Target: the BTB domain of human Kelch-like protein 4.

Target sequence: CDVLLIAGHLRIPAHRLVLSAVSDYFAAMFTNDVLEAKQEEVRMEGVDPNALNSLVQYAYTGVLQLKE

Starting binder sequence: SPRARALRRAIRRAIRNARAALAKLRRIAGDDPETLALVRRAERDLRRLVRKFARVDDSPDSLAALKLEVFDKMLSDLLRIANKIEEKRNQ

Predicted structure:
């Protein structure tokens, strides 16, 4: 893993190339010349930690799991 | 071509996965009007993407672009819905 996504207290290790390969959202994040694109840790503002975790899992597996 | 067939299988998988994820989130959304509005937006986007898939030619570039479009659009929509669900739970 080469990036740590942070929402609240949640820390999600991920691979920039995997996320960028499947999502223009993450590809734009990692290829812009903004501060977030160069950091090992990226804080996700305005995103619920459980929602983020579910969608990262969806990006890697194709399956969404969210507590009911 | 083998590459085009593989890309079409990947697009079908992405659509199937998006449908399943959306159905789960629709069930969880219950009767909340704000969340259901986001669900309906995602449903419209998915229908549009399915129509695009029906028309797409077999060039690998066109198929690869559509694969990314399906995944990116649905990921964005699903995140909006999941975020709204959790926001409502935290109120």
């Amino acid at each position: 893993c080469d990036v740590l996504l942070i929402a609240g207290h949640l820390r999600i290790p991920a691979h920039r190339l995997v996320l960028s390969a499947v999502s223009d959202y993450f590809a734009a994040m990692f290829t812009n010349d903004v501060l977030e694109a160069k950091q090992e840790e990226v804080r996700m503002e305005g995103v619920d930690p459980n929602a983020l975790n579910s969608l990262v899992q969806y990006a890697y597996t194709g399956v969404l799991q969210l507590k009911e | 071509s083998p590459r085009a067939r593989a890309l079409r299988r990947a697009i079908r998988r992405a659509i199937r996965n998006a449908r399943a994820a959306l159905a789960k989130l629709r069930r969880i959304a219950g009767d909340d009007p704000e969340t259901l509005a986001l669900v309906r937006r995602a449903e419209r986007d998915l229908r549009r993407l399915v129509r695009k898939f029906a028309r797409v030619d077999d060039s690998p570039d066109s198929l690869a672009a559509l694969k990314l479009e399906v995944f990116d659009k649905m990921l964005s929509d699903l995140l909006r819905i999941a975020n709204k669900i959790e926001e409502k739970r935290n109120q």

All structures and binding effects here are computed estimates, and none has been tested by experiment.

## Round 1: R89V

Binder R89, on helix 3, hydrogen-bonds to the backbone of target K67 and rests against E68. What happens when valine takes its place?

Prediction: The modelled interaction gets weaker, and the starting design remains the current lead. The variant has no reliable placement on the target. Valine is short and has no side-chain hydrogen-bond donor, so losing the link to K67 is a plausible cause.

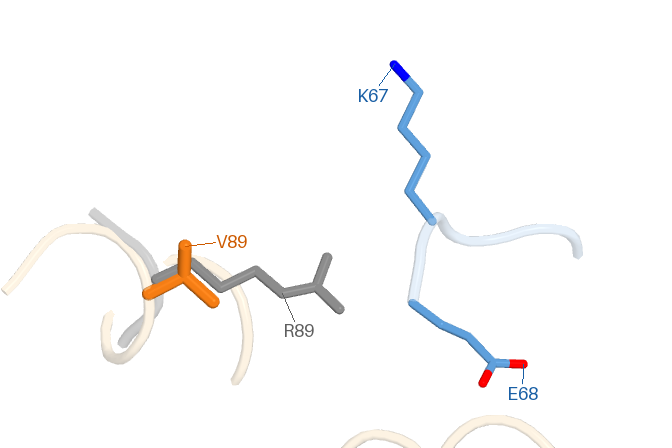
R89V overlaid on the earlier pose, with the old side chain in gray, the new one in orange, and target K67 and E68 in blue. The close-ups each come from a single predicted structure, whose polar contacts are dashed; the description keeps to bonds found in a majority of the models.

## Round 2: D72N

On binder helix 3, D72 hydrogen-bonds to the backbone of target D24 and Y25 while lying against the negatively charged D24. How does asparagine fare here?

Prediction: The modelled interaction gets stronger, and D72N is carried forward. N72 only grazes target V22 in this structure, so new contacts do not explain the gain. Asparagine is about the size of aspartate but neutral, which probably relieves repulsion from D24.

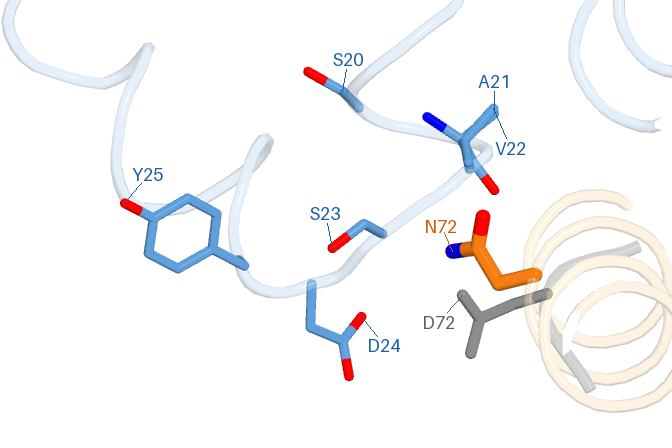
D72N beside the target stretch from S20 to Y25.

## Round 3: E86R

Binder E86, on helix 3, touches target D48 and N50, placing two negative charges close together. What does a positively charged arginine do here?

Prediction: The modelled interaction becomes much weaker, so E86 stays. No dependable bound arrangement emerges, and the cause is unclear. Charge alone would favor arginine beside D48, but its longer side chain may not fit where glutamate does.

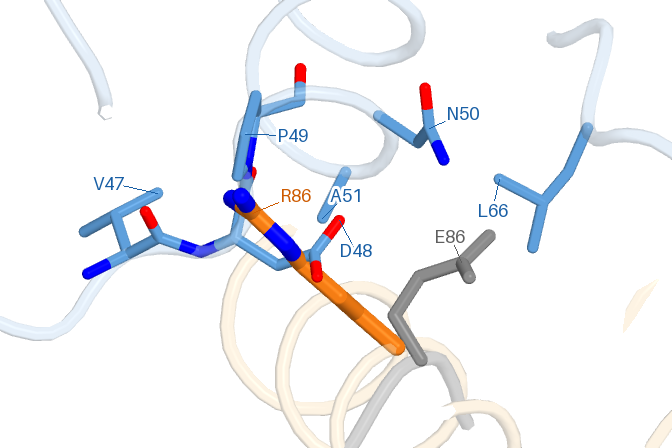
E86R overlaid on the earlier pose, near target D48, N50 and L66.

## Round 4: S59D

S59 sits in a binder loop and has no lasting contact with the target. Does replacing it with aspartate matter?

Prediction: It makes the modelled interaction much weaker, and the current lead keeps serine. The variant cannot be placed with confidence, and contacts offer no explanation. An indirect effect on the loop, and through it on the helices, is one possibility.

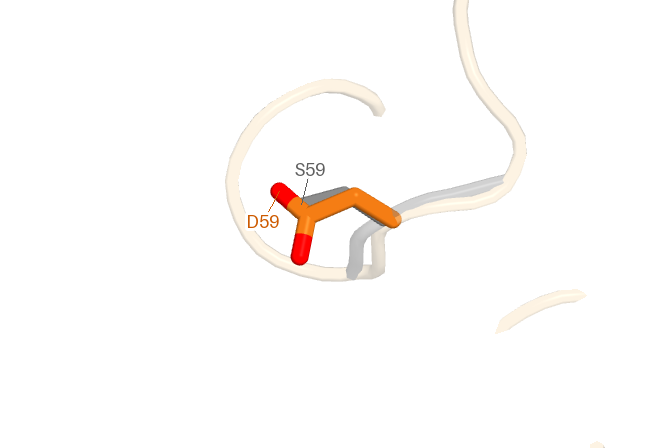
S59D in a binder loop, with no target residue near enough to show.

## Round 5: L75F

Binder L75, on helix 3, sits against target L55 and Y58. What follows if it becomes the larger, aromatic phenylalanine?

Prediction: The modelled interaction strengthens, and L75F joins D72N in the current lead. F75 touches target V22, S23, F26 and L55, though no longer Y58. The ring seems to span this largely hydrophobic patch more fully, outweighing a lost hydrogen bond between binder N83 and the backbone of target G46.

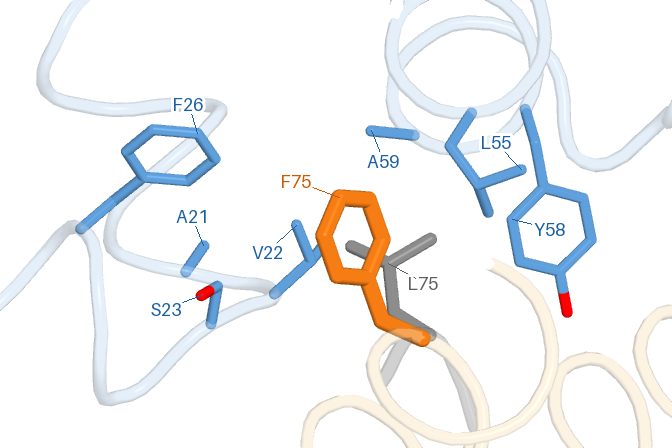
L75F among target V22, S23, F26, L55 and Y58.

## Round 6: L25K

On helix 1, binder L25 meets target L64, leucine against leucine. How does the interface respond to lysine?

Prediction: The modelled interaction is much weaker, and L25 is retained. With no trustworthy bound structure, the new contacts are unknown. Lysine probably brings its charge into a nonpolar spot, where shedding water is costly.

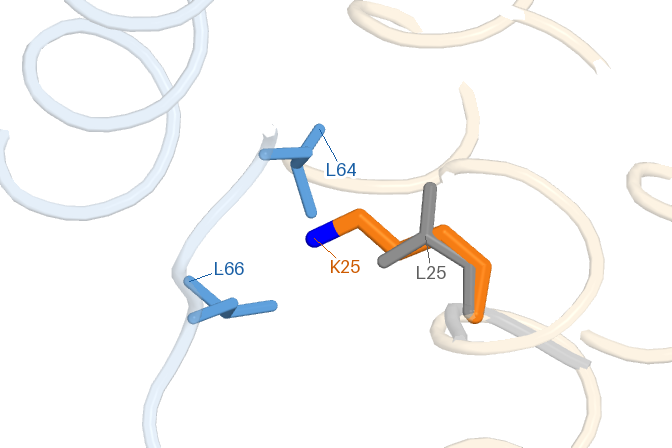
L25K overlaid on the earlier pose, beside target L64 and L66.

## Round 7: L25A

Alanine is nonpolar, with a single methyl group for a side chain. What happens when it replaces binder L25 opposite target L64?

Prediction: The modelled interaction weakens, leaving the current lead unchanged. A25 makes no steady target contact. Binder A18 and A21 lose their links to target Y58, and binder I85 leaves target L66, although binder R89 gains contact with target K67. Leucine's reach appears to help seat the surrounding interface.

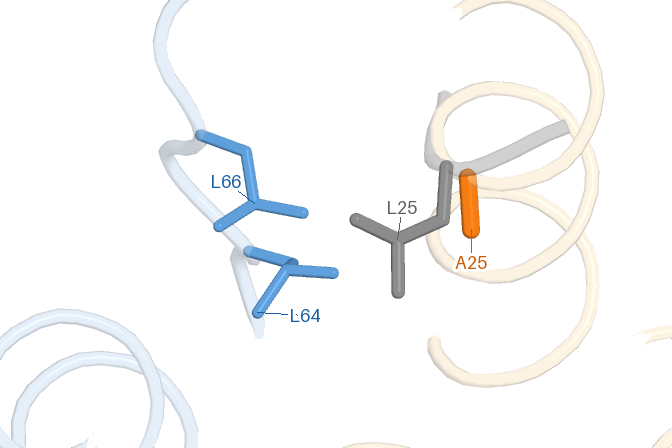
L25A with target L64 and L66.

## Round 8: A21W

Binder A21, on helix 1, lies against target Y58 and L64. What is the effect of tryptophan's double ring at this position?

Prediction: A much weaker modelled interaction results, so A21 stays. The variant finds no convincing position on the target. Alanine probably lets the helix approach closely, leaving too little room for so large a side chain.

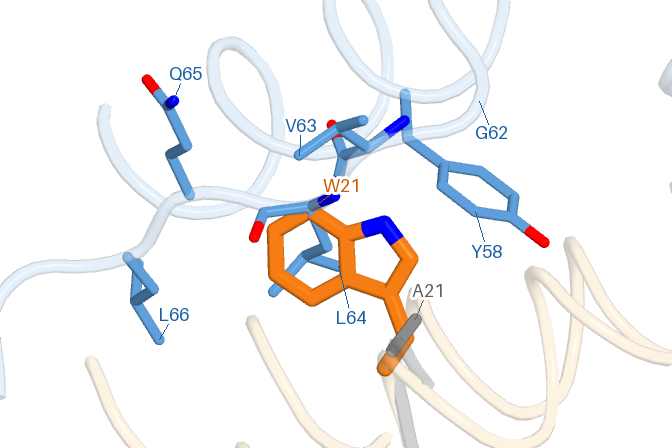
A21W overlaid on the earlier pose, near target Y58, G62 and L64.

## Round 9: N72Y

In the current lead, binder N72 now touches target S23 and D24, hydrogen-bonding to both backbones and to the D24 side chain. How does tyrosine compare?

Prediction: The modelled interaction gets weaker, and N72 is kept. Y72 still touches S23 and D24 but forms none of those hydrogen bonds. Binder F75 gains contact with target A59, and binder N83 regains its bond to target G46, apparently without making up the loss. A compact, neutral hydrogen-bonding group seems to suit position 72.

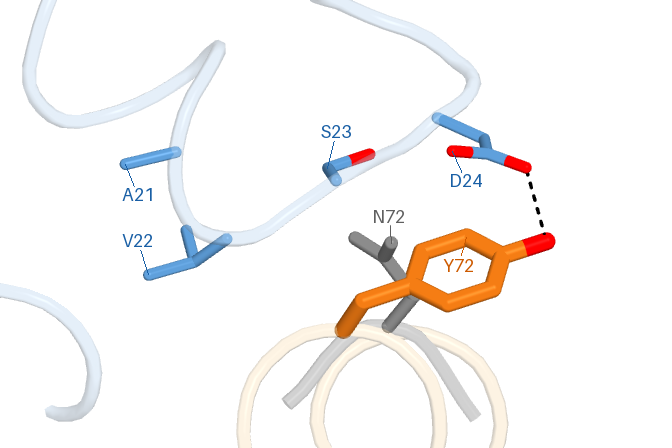
N72Y beside target V22, S23 and D24.

## Round 10: L25N

Asparagine is close to leucine in size but ends in a polar amide. What does it do in place of binder L25, against target L64?

Prediction: It leaves the modelled interaction much weaker, and the replacement is dropped. No reliable complex is obtained. The side chain of L64 offers an amide no hydrogen-bond partner, suggesting that similar size is not enough without hydrophobic character.

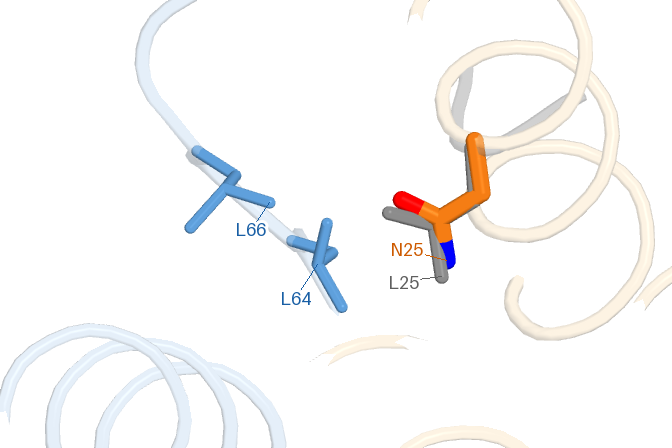
L25N overlaid on the earlier pose, next to target L64 and L66.

## Round 11: L79T

Binder L79, on helix 3, nestles against target A51 and L55. What changes with the smaller, hydroxyl-bearing threonine?

Prediction: The modelled interaction weakens sharply, so the current lead retains L79. The variant's placement is uncertain. Threonine probably covers less of this nonpolar surface, and its branching next to the backbone is also less favorable in a helix.

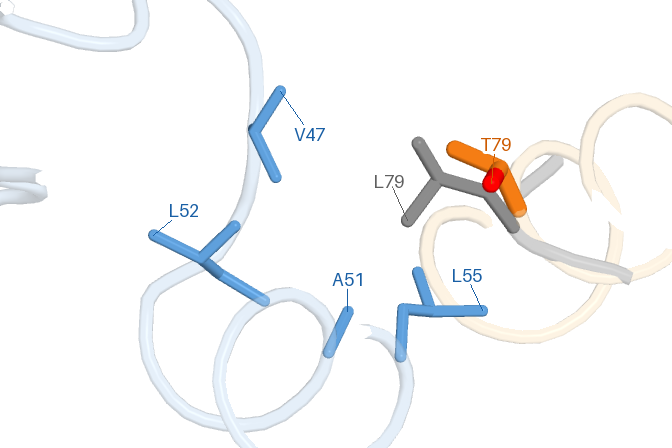
L79T with target V47, A51, L52 and L55.

## Round 12: F75A

The ring of binder F75 contacts target V22, S23, F26 and L55. How does the design fare with alanine there?

Prediction: The modelled interaction gets much weaker, and F75 stays. There is no dependable structure to inspect, but a methyl group would likely leave the patch uncovered. The order of phenylalanine, then leucine, then alanine suggests that this site rewards hydrophobic bulk.

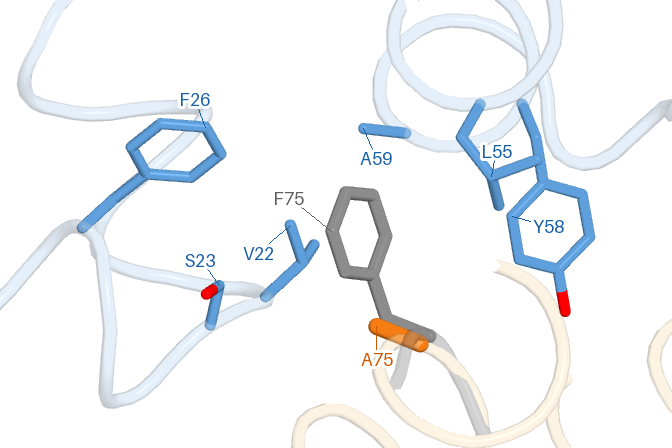
F75A overlaid on the earlier pose, among target V22, S23, F26 and L55.

## Round 13: A82Y

Binder A82, on helix 3, touches target A51. What comes of replacing it with tyrosine?

Prediction: The modelled interaction is weaker, so alanine remains. Y82 reaches target A51, S54, L55 and L66 and hydrogen-bonds to the K67 backbone, while binder K24 gains contact with target L66. However, binder I85 loses target L66, and binder E86 loses target N50 and A51. The ring seems to make its contacts at its neighbors' expense.

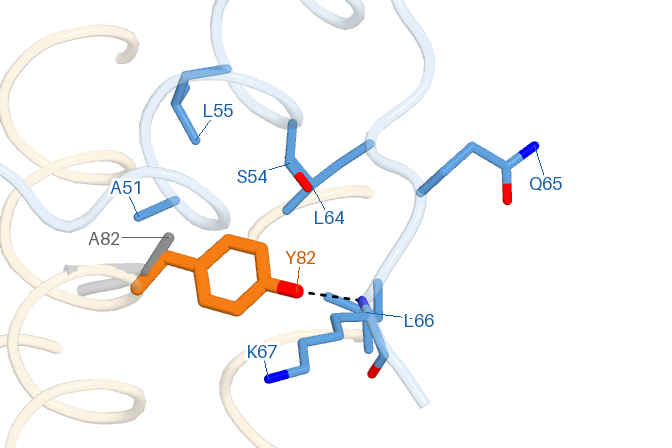
A82Y near target A51, S54, L55, L66 and K67.

## Round 14: L79Y

Binder L79 presents a branched, nonpolar side chain to target A51 and L55. What if it becomes tyrosine?

Prediction: Tyrosine weakens the modelled interaction and is not carried forward. Y79 keeps both contacts and adds target V47, so the contacts alone do not explain the result. Taken with threonine, it suggests that leucine's shape and lack of polarity suit this site.

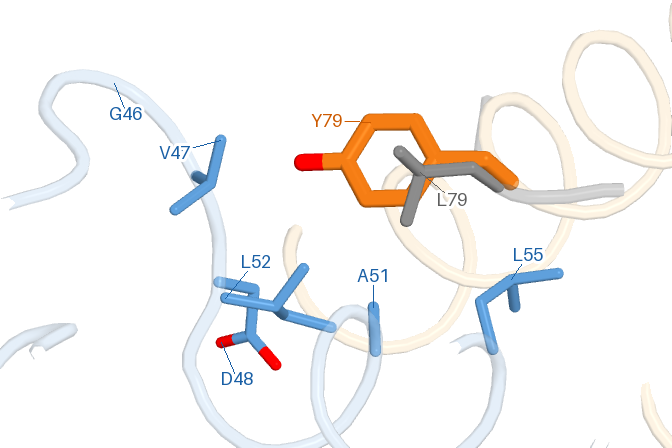
L79Y beside target V47, A51 and L55.

## Round 15: E86R

With F75 now in the current lead, binder E86 touches target N50, A51 and L66 as well as the like-charged D48. What does arginine do in this setting?

Prediction: As in round 3, the modelled interaction becomes much weaker, and E86 is kept. Again no bound arrangement can be trusted. The repeat suggests that glutamate's fit, or its role within the binder's helix, matters more than the nearby negative charge.

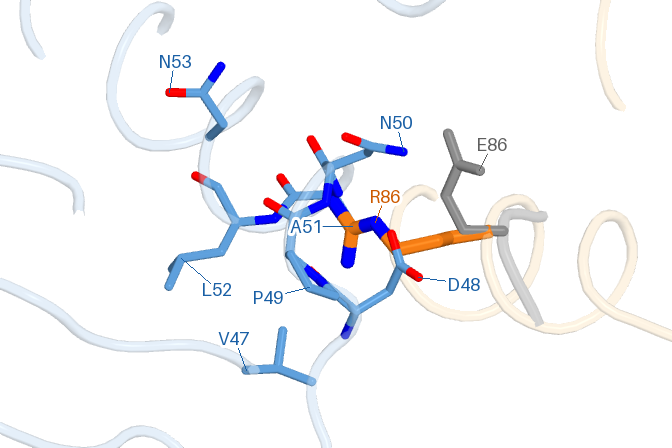
E86R overlaid on the earlier pose, near target D48, N50 and A51.

## Round 16: A21M

Methionine is nonpolar, unbranched and flexible. How does it behave in place of binder A21, against target Y58 and L64?

Prediction: The modelled interaction weakens greatly, and the current lead keeps A21. The variant has no well-defined position on the target. Since both a flexible chain and tryptophan's rigid ring fare poorly, lack of space is the likeliest reason.

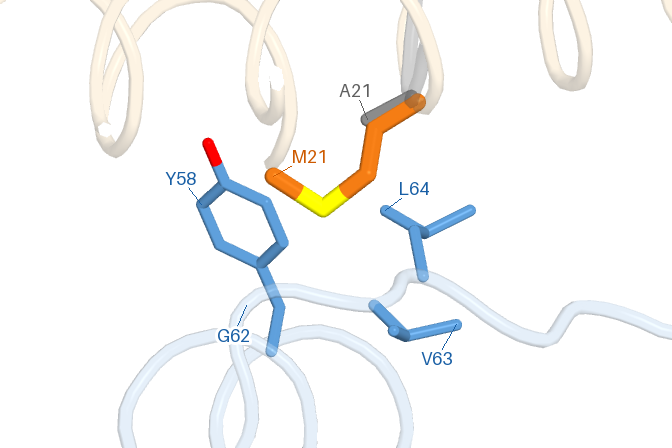
A21M overlaid on the earlier pose, beside target Y58, G62, V63 and L64.

## Round 17: L25F

Binder L25 makes a hydrophobic contact with target L64. What happens with phenylalanine, which is also hydrophobic but larger and flatter?

Prediction: The modelled interaction turns much weaker, so L25 stays. The new contacts cannot be read reliably, but the ring may crowd the site. Alongside lysine, alanine and asparagine, this points to a need for both leucine's shape and its nonpolar surface.

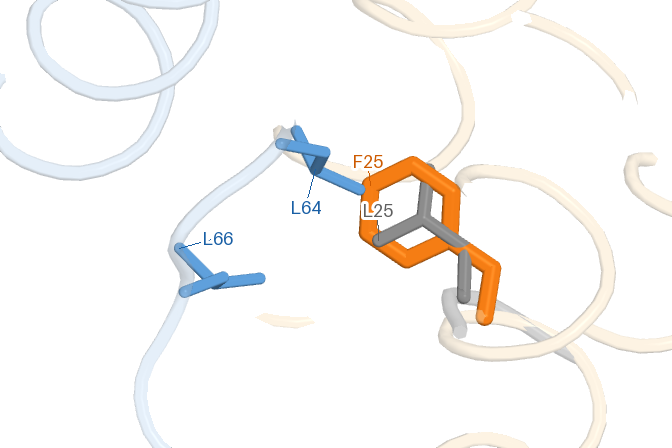
L25F next to target L64 and L66.

## Round 18: F71R

In the current lead, binder F71 on helix 3 leans on target V22. What is the effect of exchanging its ring for arginine?

Prediction: The modelled interaction gets stronger, and F71R enters the current lead. R71 keeps the V22 contact and hydrogen-bonds to the backbone of target A59, while binder F75 loses touch with target F26. Arginine probably does two jobs, with its carbon chain covering valine and its tip reaching a backbone carbonyl.

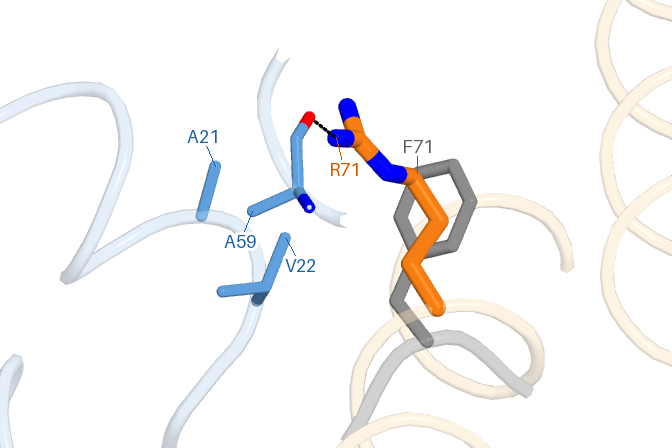
F71R with target A21, V22 and A59.

## What this target wants from a binder

The best design overall carries D72N, L75F and F71R. Its modelled interaction is much stronger than the starting design's, and its interface is predicted with confidence.

Final binder sequence: SPRARALRRAIRRAIRNARAALAKLRRIAGDDPETLALVRRAERDLRRLVRKFARVDDSPDSLAALKLEVRNKMFSDLLRIANKIEEKRNQ

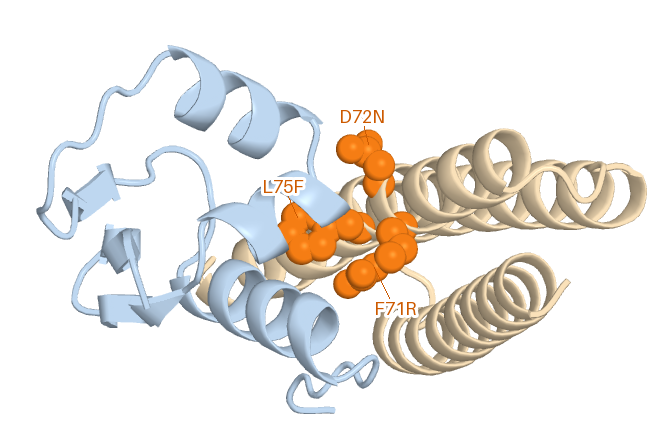
The final complex, with the target in pale blue, the binder in pale orange and the side chains that differ from the start as orange spheres.

The predictions favor a hydrophobic center with side chains sized to each site. On binder helix 1, that means a small A21 against target Y58 and L64, and leucine at position 25 against L64. On helix 3, it means an aromatic F75 across target V22, S23 and L55, leucine at position 79 against A51 and L55, and a small residue at 82.

Around that center, they favor side chains that can hydrogen-bond. Binder R71 and R89 reach the backbone of target A59 and K67, respectively, and a neutral amide at binder position 72 suits the acidic target D24.

The predictions argue against bulk at binder positions 21 and 82, shrinking 25, 75 or 79, and polar or aromatic replacements at 25 and 79. They also favor keeping binder S59 over aspartate and E86 over arginine, even though the first makes no steady target contact and the second sits beside a like charge.